# Side-chain recognition between a minibinder and a DUF1436 protein

The target is a DUF1436 family protein from Pseudomonadota, or possibly one domain of it.

Target sequence: MNFTKQEWFYAEAYENQDFINISTFSGFRIKARDPDGANLCLSKDASNEELGQAALLALSKSRKIEQSEIATFFDRDNVKQRYNNWIANLMDKYGYKTKRALFKKMMQCSIEIRDGVLTISPSIHEKLEGWGGGLPKSDDVVLPINSSPEEIGAGLRLAFSRCR

Starting sequence of the 76-residue minibinder: EDVNYDDLDSDEDDKPPAGQSSVLTPAELKAFLAFAEEYGDKVTDADILRIIKVIKRLKRKGKVATFDHLKRALER

Here is the predicted structure of the unmutated complex.
């Protein structure tokens, strides 16, 4: 996959008791869920190689949204529909009856390629559906952009172990 | 307060007239772009919805959202 034509690639990874999801985010200075990007569900038993391949695929689909398209891409109804669809699909796939059951134990990591470096950042679960970046930068997993899928998958698992 | 920060997470939104304004107006877009340039940090799906809701609430009052208005939308 080619990560040289864009300054910033971004994805988010989520893990709860039942699954790992990796989703593509696109935009400019601010990123939002991209309906044309990846939305990959994996078993908690997936190999590190499988996780790393999923992360790379999701990152590869991250795109810069040009200024002429920002108003449409970040339109409230569009952003809300994409988020609600993501929730509904997960709840249907894994049999959750409530959003609380889906989110209560969910951890979130960001995955980005920026300035030739792949960074996986853990988070703090601050609200049912909200995660914050209050952890020290030393908790980030920083990898060379040419790391193997196995190394990236191991890095993602390490970052999840640092979530609070 | 220039704008009400209550119910930012509610699915019951202040709605524009039927069939209109899912798209940011030029003034709303300008406020959003200015915030995004200055803020420069990660935001969640919920954060984006809060930012846009505050922009639209201010626009209904004839006001332009400032950085501080939108940064406050990201606070709980």
């Amino acid at each position: 996959m080619n990560f040289t034509k864009q300054e910033w690639f971004y994805a988010e990874a989520y893990e709860n008791q039942d699954f790992i999801n990796i989703s593509t985010f696109s935009g400019f200075r601010i990123k939002a869920r991209d309906p044309d990007g990846a939305n990959l569900c994996l078993s908690k038993d997936a190999s590190n190689e499988e996780l790393g391949q999923a992360a790379l695929l999701a990152l590869s689909k991250s795109r810069k949204i040009e200024q002429s398209e920002i108003a449409t891409f970040f339109d409230r109804d569009n952003v809300k529909q994409r988020y609600n669809n993501w929730i509904a699909n997960l709840m249907d796939k894994y049999g959750y009856k409530t959003k609380r059951a889906l989110f209560k134990k969910m951890m979130q990591c960001s995955i980005e390629i920026r300035d030739g470096v792949l960074t996986i950042s853990p988070s703090i679960h601050e609200k049912l559906e909200g995660w914050g970046g209050g952890l020290p930068k030393s908790d980030d997993v920083v990898l060379p952009i040419n790391s193997s899928p196995e190394e990236i998958g191991a890095g993602l698992r390490l970052a999840f172990s640092r979530c609070r | 307060e220039d704008v009400n920060y209550d119910d930012l997470d509610s699915d019951e939104d202040d709605k524009p007239p039927a069939g209109q304004s899912s798209v940011l107006t030029p003034a709303e877009l300008k406020a959003f772009l200015a915030f995004a340039e200055e803020y420069g940090d990660k935001v969640t799906d919920a954060d984006i919805l809060r930012i846009i809701k505050v922009i639209k609430r201010l626009k209904r009052k004839g006001k332009v959202a400032t950085f501080d208005h939108l940064k406050r939308a990201l606070e709980r």

The target's site combines a nonpolar patch (Phe28, Ile30, Ala32, Ile70, Ala71, Phe74, Val79) with charged residues, among them Arg29, Arg33, Arg76, Lys80 and Glu129. The binder meets it with two helices and an acidic loop. All structures here are modeled, so read every effect on binding as a prediction, not a measurement. Each trial is compared with the baseline, the best design up to that point.

## Trial 1: Phe32 to Tyr

Changing Phe32 to Tyr in the binder's first helix decreases predicted affinity. The phenylalanine rests against target Phe28 and Phe74, whereas the variant cannot be placed reliably. A hydroxyl is probably costly to bury among these rings.

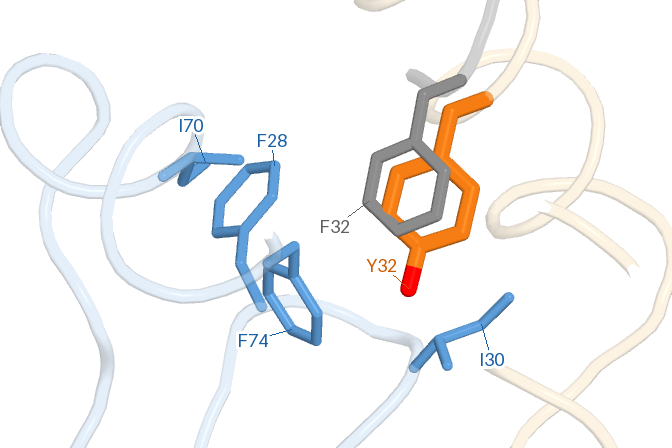
Phe32 to Tyr, with the old side chain gray, the new one orange, and target Phe28, Ile30, Ile70 and Phe74 blue. Only one of the repeated predictions is pictured each time, with dashes for its possible hydrogen bonds; only those that persist from model to model count as bonds in the text.

## Trial 2: Glu37 to Gly

The mutation Glu37 to Gly, also in the first helix, gives a poorer predicted binder. It removes a salt bridge to target Arg29 and leaves the binding mode uncertain. Both the lost charge and glycine's tendency to loosen helices may contribute.

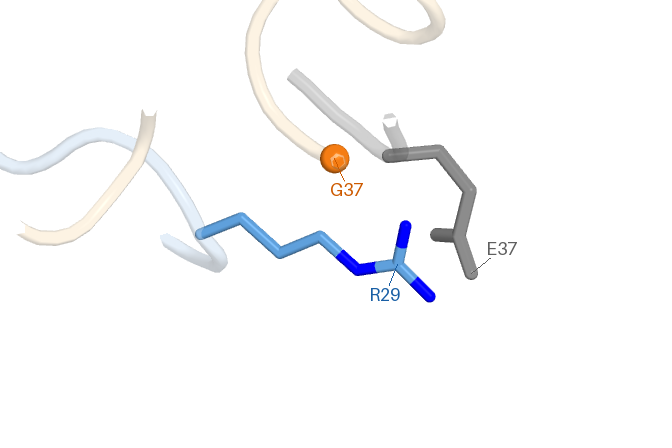
Glu37 to Gly beside target Arg29.

## Trial 3: Ile48 to Tyr

With Ile48 to Tyr in the second helix, the design ranks lower. Isoleucine sits among target Ile30, Ala32, Phe74 and Val79. No dependable arrangement emerges for tyrosine, which is plausibly too large and polar for that space.

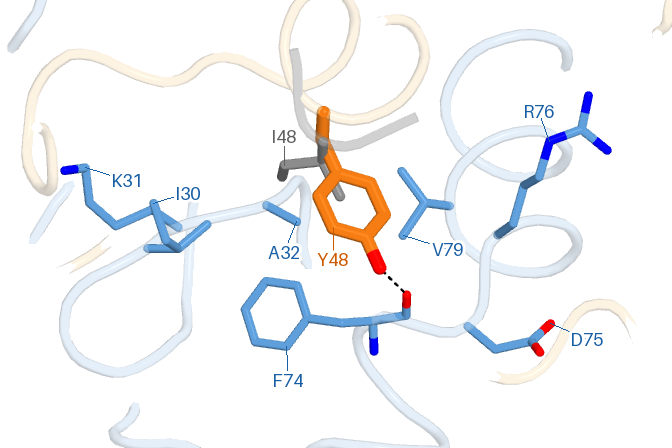
Ile48 to Tyr among target residues including Ile30, Ala32, Phe74 and Val79.

## Trial 4: Ala46 to Arg

Predicted affinity increases with Ala46 to Arg in the second helix. Alanine makes no lasting contact, while arginine reaches target Tyr83 and Glu129. The added packing and complementary charge apparently outweigh two like-charge approaches, Arg46 to target Lys99 and binder Asp45 to target Glu12. This variant becomes the baseline.

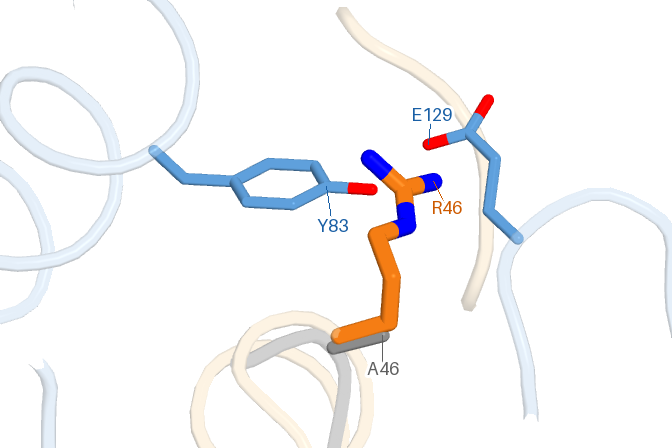
Ala46 to Arg with target Tyr83 and Glu129.

## Trial 5: Val43 to Leu

Val43 to Leu, in the loop between the helices, leaves the ranking about the same. Either residue leans on target Ile30, so the extra carbon finds no new partner, and binder Ile48 loses touch with target Phe74. Val43 stays.

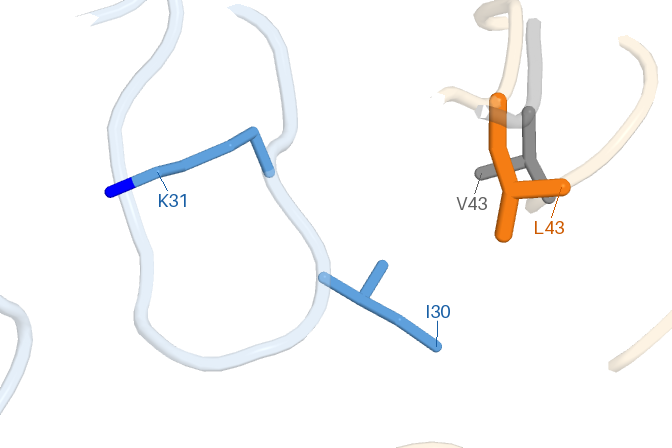
Val43 to Leu near target Ile30 and Lys31.

## Trial 6: Val23 to Glu

Predicted affinity is essentially unchanged by Val23 to Glu, in the loop before the first helix. Valine only grazes target Asp75, and glutamate forms a backbone hydrogen bond to it. Bringing two acids together may offset that bond. The mutation is not kept.

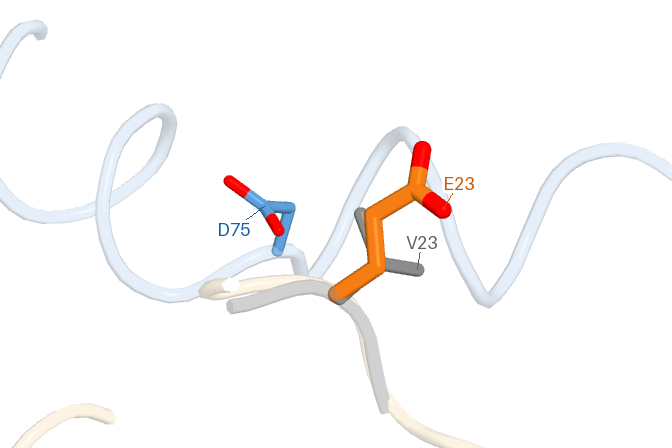
Val23 to Glu beside target Asp75.

## Trial 7: Phe32 to Asp

The Phe32 to Asp variant is predicted to bind far worse. In the baseline the ring touches target Phe28, Ile70 and Phe74, and with aspartate the complex is poorly defined. Together with the tyrosine result, this suggests a need for nonpolar bulk.

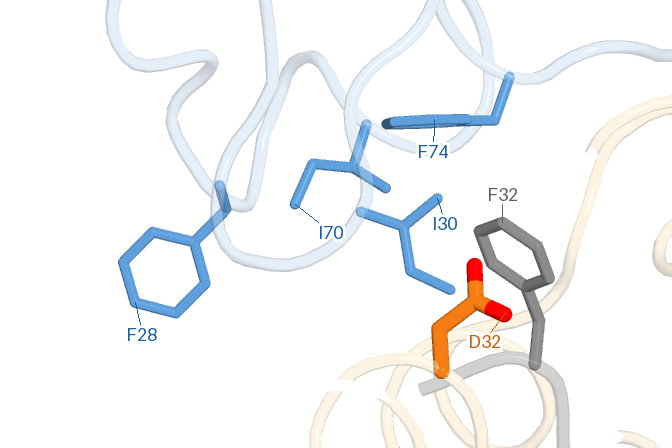
Phe32 to Asp with target Phe28, Ile30, Ile70 and Phe74.

## Trial 8: Ile48 to Glu

Ile48 to Glu is far inferior by the score. A carboxylate replaces the hydrocarbon lying against target Ile30, Ala32, Phe74 and Val79, and no trustworthy placement results. The likely penalty is stripping water from a charge in nonpolar surroundings.

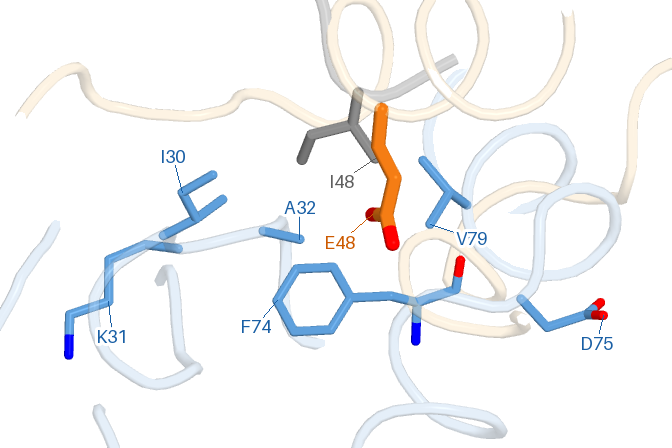
Ile48 to Glu laid onto the earlier design's pose, with target residues including Ile30, Ala32, Phe74 and Val79.

## Trial 9: Ile52 to Leu

Ile52 to Leu, in the second helix, yields a far better predicted binder. Isoleucine touches only target Arg76, while leucine also reaches Phe74 and Val79. Binder Ser22 gains hydrogen bonds to the backbone of target Arg76 and Asp77, although binder Asp45 and Arg46 lose contact with target Tyr83, and binder Ile48 with target Ala32.

The two side chains are isomers, so shape is the likely cause: leucine branches farther from the backbone and generally suits a helix better. Leu52 joins the baseline.

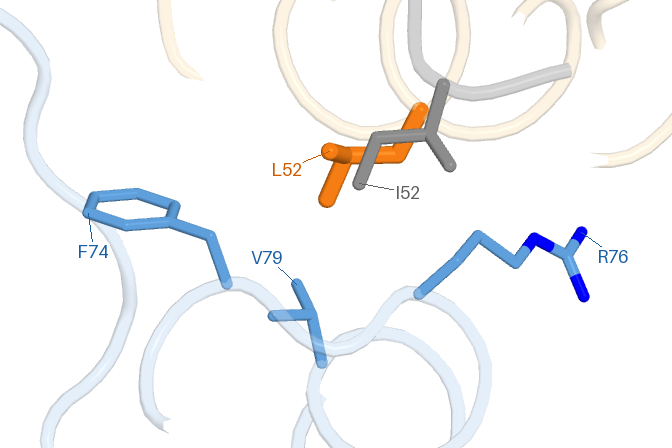
Ile52 to Leu with target Phe74, Arg76 and Val79.

## Trial 10: Asp45 to Glu

Asp45 to Glu, early in the second helix, ranks about level with the baseline. Aspartate touches target Phe25 and lies near Glu12. Glutamate keeps Phe25 and adds Tyr83 and a salt bridge to Arg33. Salt bridges lost elsewhere, to target Lys80 and Asp77, may cancel the gain. The baseline stands.

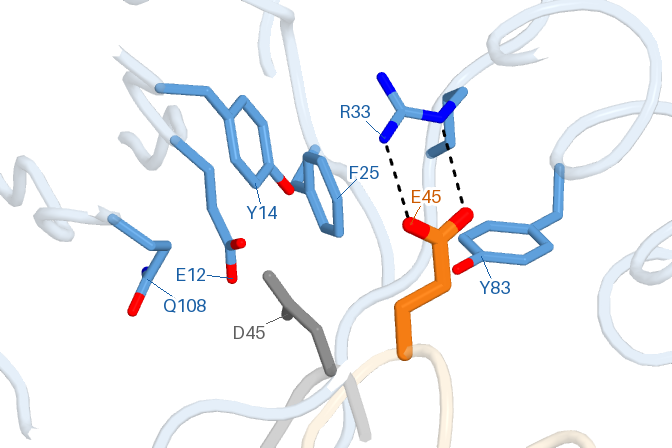
Asp45 to Glu among target residues including Glu12, Phe25, Arg33 and Tyr83.

## Trial 11: Asp45 to Glu and Ile48 to Leu

Together, Asp45 to Glu and Ile48 to Leu are superior by the score. Glu45 again reaches target Arg33 and Tyr83. Leu48 contacts target Ala32 and Val79 as well as the Ile30 and Phe74 that isoleucine touches, and binder Arg46 regains Tyr83. Since Glu45 alone is neutral, Leu48 probably matters, though it may depend on its partner. Both are carried forward.

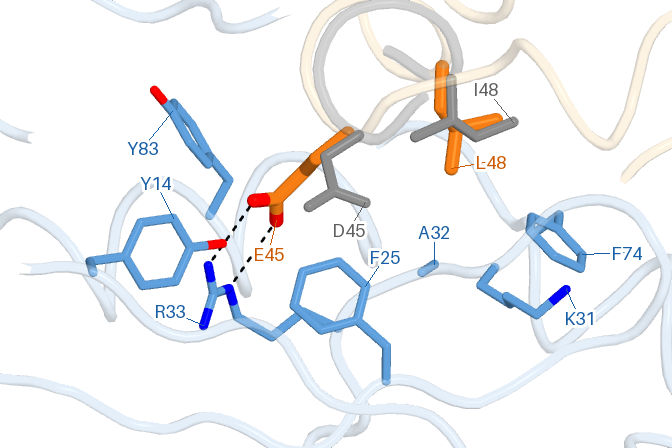
Asp45 to Glu and Ile48 to Leu, with target residues including Phe25, Ala32, Arg33, Phe74 and Tyr83.

## Trial 12: Phe35 to Val and Lys56 to Ala

Pairing Phe35 to Val in the first helix with Lys56 to Ala in the second hardly alters predicted affinity. Valine gives up the ring's contact with target Ile30, while alanine still touches target Arg76 without lysine's like charge. These effects may cancel, or both may be small. Neither mutation is retained.

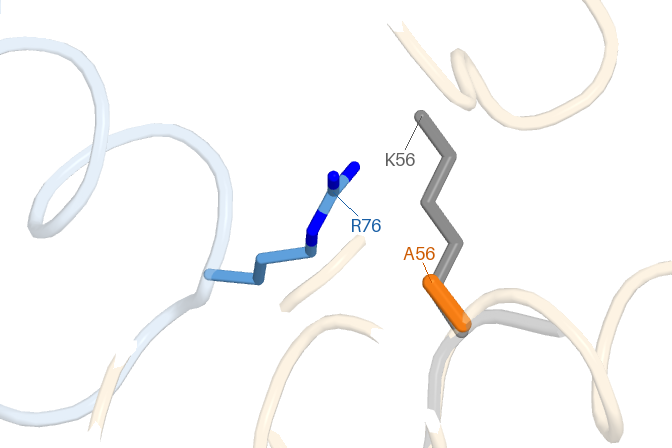
Lys56 to Ala beside target Arg76.

## Trial 13: Glu45 to Arg

Predicted affinity decreases sharply with Glu45 to Arg. Glutamate pairs with target Arg33 and lies against Phe25 and Tyr83. The variant's geometry is unresolved, but reversing the charge presumably turns attraction to Arg33 into repulsion. Glu45 stays.

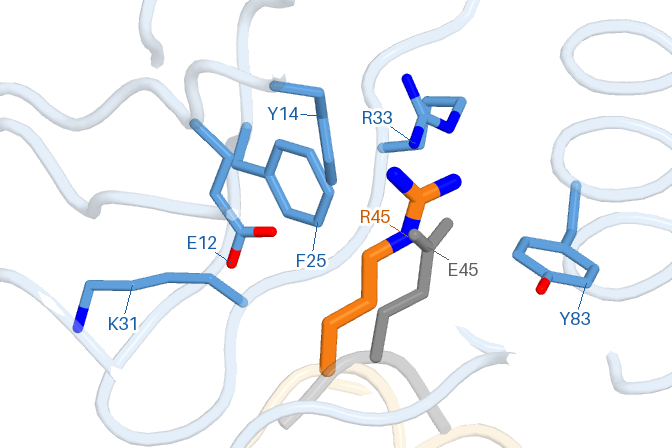
Glu45 to Arg overlaid on the earlier design's pose, with target residues including Glu12, Phe25, Arg33 and Tyr83.

## Trial 14: Leu29 to Phe and Leu52 to Tyr

A design with Leu29 to Phe, in the first helix, and Leu52 to Tyr ranks far lower. Phe29 preserves contact with target Ile70 and Ala71. Tyr52 keeps target Arg76 and hydrogen-bonds to the backbone of Phe74 but loses Val79, while binder Ser22 loses its bonds to the target backbone. Crowding at position 52 is plausible, though neither mutation is tested alone.

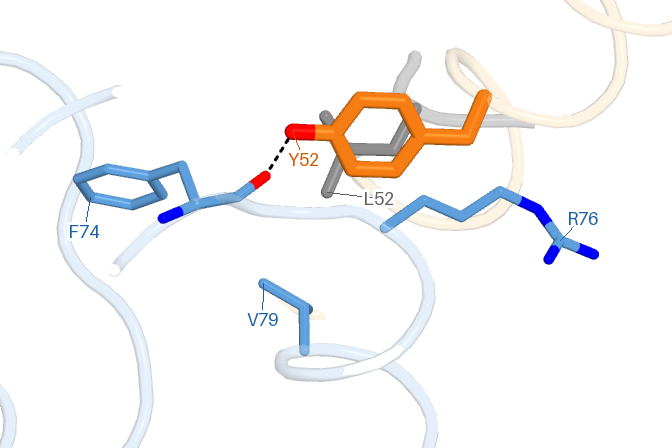
Leu52 to Tyr with target Phe74, Arg76 and Val79.

## Trial 15: Leu33 to Val

With Leu33 to Val in the first helix, the design is predicted to bind about equally well. Leucine spans target Phe28, Gln67 and Ile70, whereas valine reaches only Phe28, suggesting that the other contacts add little. The baseline keeps leucine.

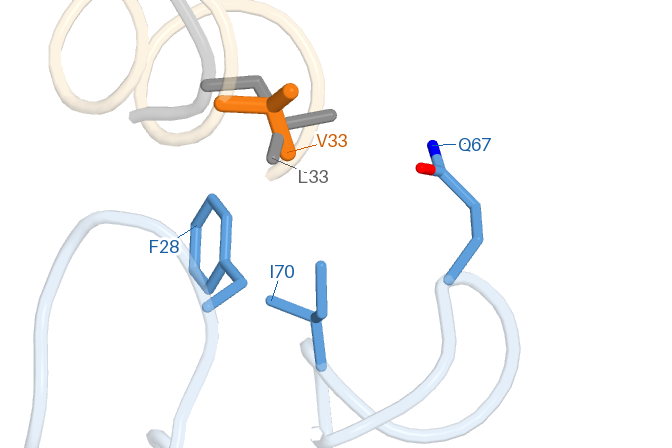
Leu33 to Val with target Phe28, Gln67 and Ile70.

## Trial 16: Ser22 to Tyr and Leu29 to Val

Combining the loop mutation Ser22 to Tyr with Leu29 to Val makes a poorer predicted binder. Tyrosine still touches target Asp77 but lacks serine's hydrogen bonds to Asp75, Arg76 and Asp77. Val29 retains target Ala71 and loses Ile70. Either loss could be responsible, and new contacts from binder Val23 and Leu24 apparently do not compensate.

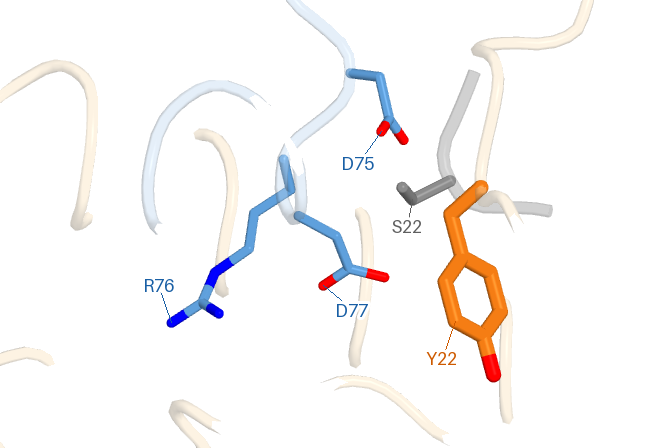
Ser22 to Tyr with target Asp75, Arg76 and Asp77.

## The final design and the target's preferences

The best design is that of trial 11, carrying Asp45 to Glu, Ala46 to Arg, Ile48 to Leu and Ile52 to Leu. It is predicted to bind far better than the start, and its interface is modeled with confidence.

Final sequence: EDVNYDDLDSDEDDKPPAGQSSVLTPAELKAFLAFAEEYGDKVTERDLLRILKVIKRLKRKGKVATFDHLKRALER

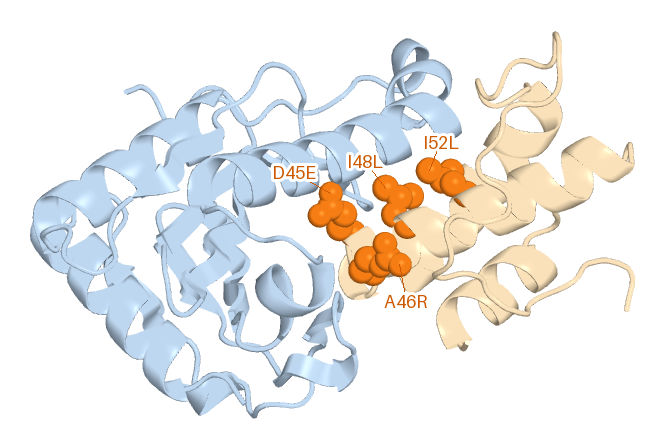
The final complex, with the target pale blue, the binder pale orange and side chains that differ from the start as orange spheres.

The predictions favor a nonpolar core of binder Phe32, Leu48 and Leu52, covering the target patch formed by Phe28, Ile30, Phe74 and Val79. Around it they favor matched charges: an acid at binder position 45 near target Arg33, arginine at 46 toward target Tyr83 and Glu129, and glutamate over glycine at 37, near target Arg29. A small hydrogen-bonding serine at 22 and leucine at 29 also appear suitable, on the weaker evidence of paired mutations.

Binder positions 23, 33, 35, 43 and 56 tolerate the substitutions tried. What the predictions disfavor is tyrosine at 32 or 48, possibly also at 52, and above all an acid at 32 or 48 or a positive charge at 45.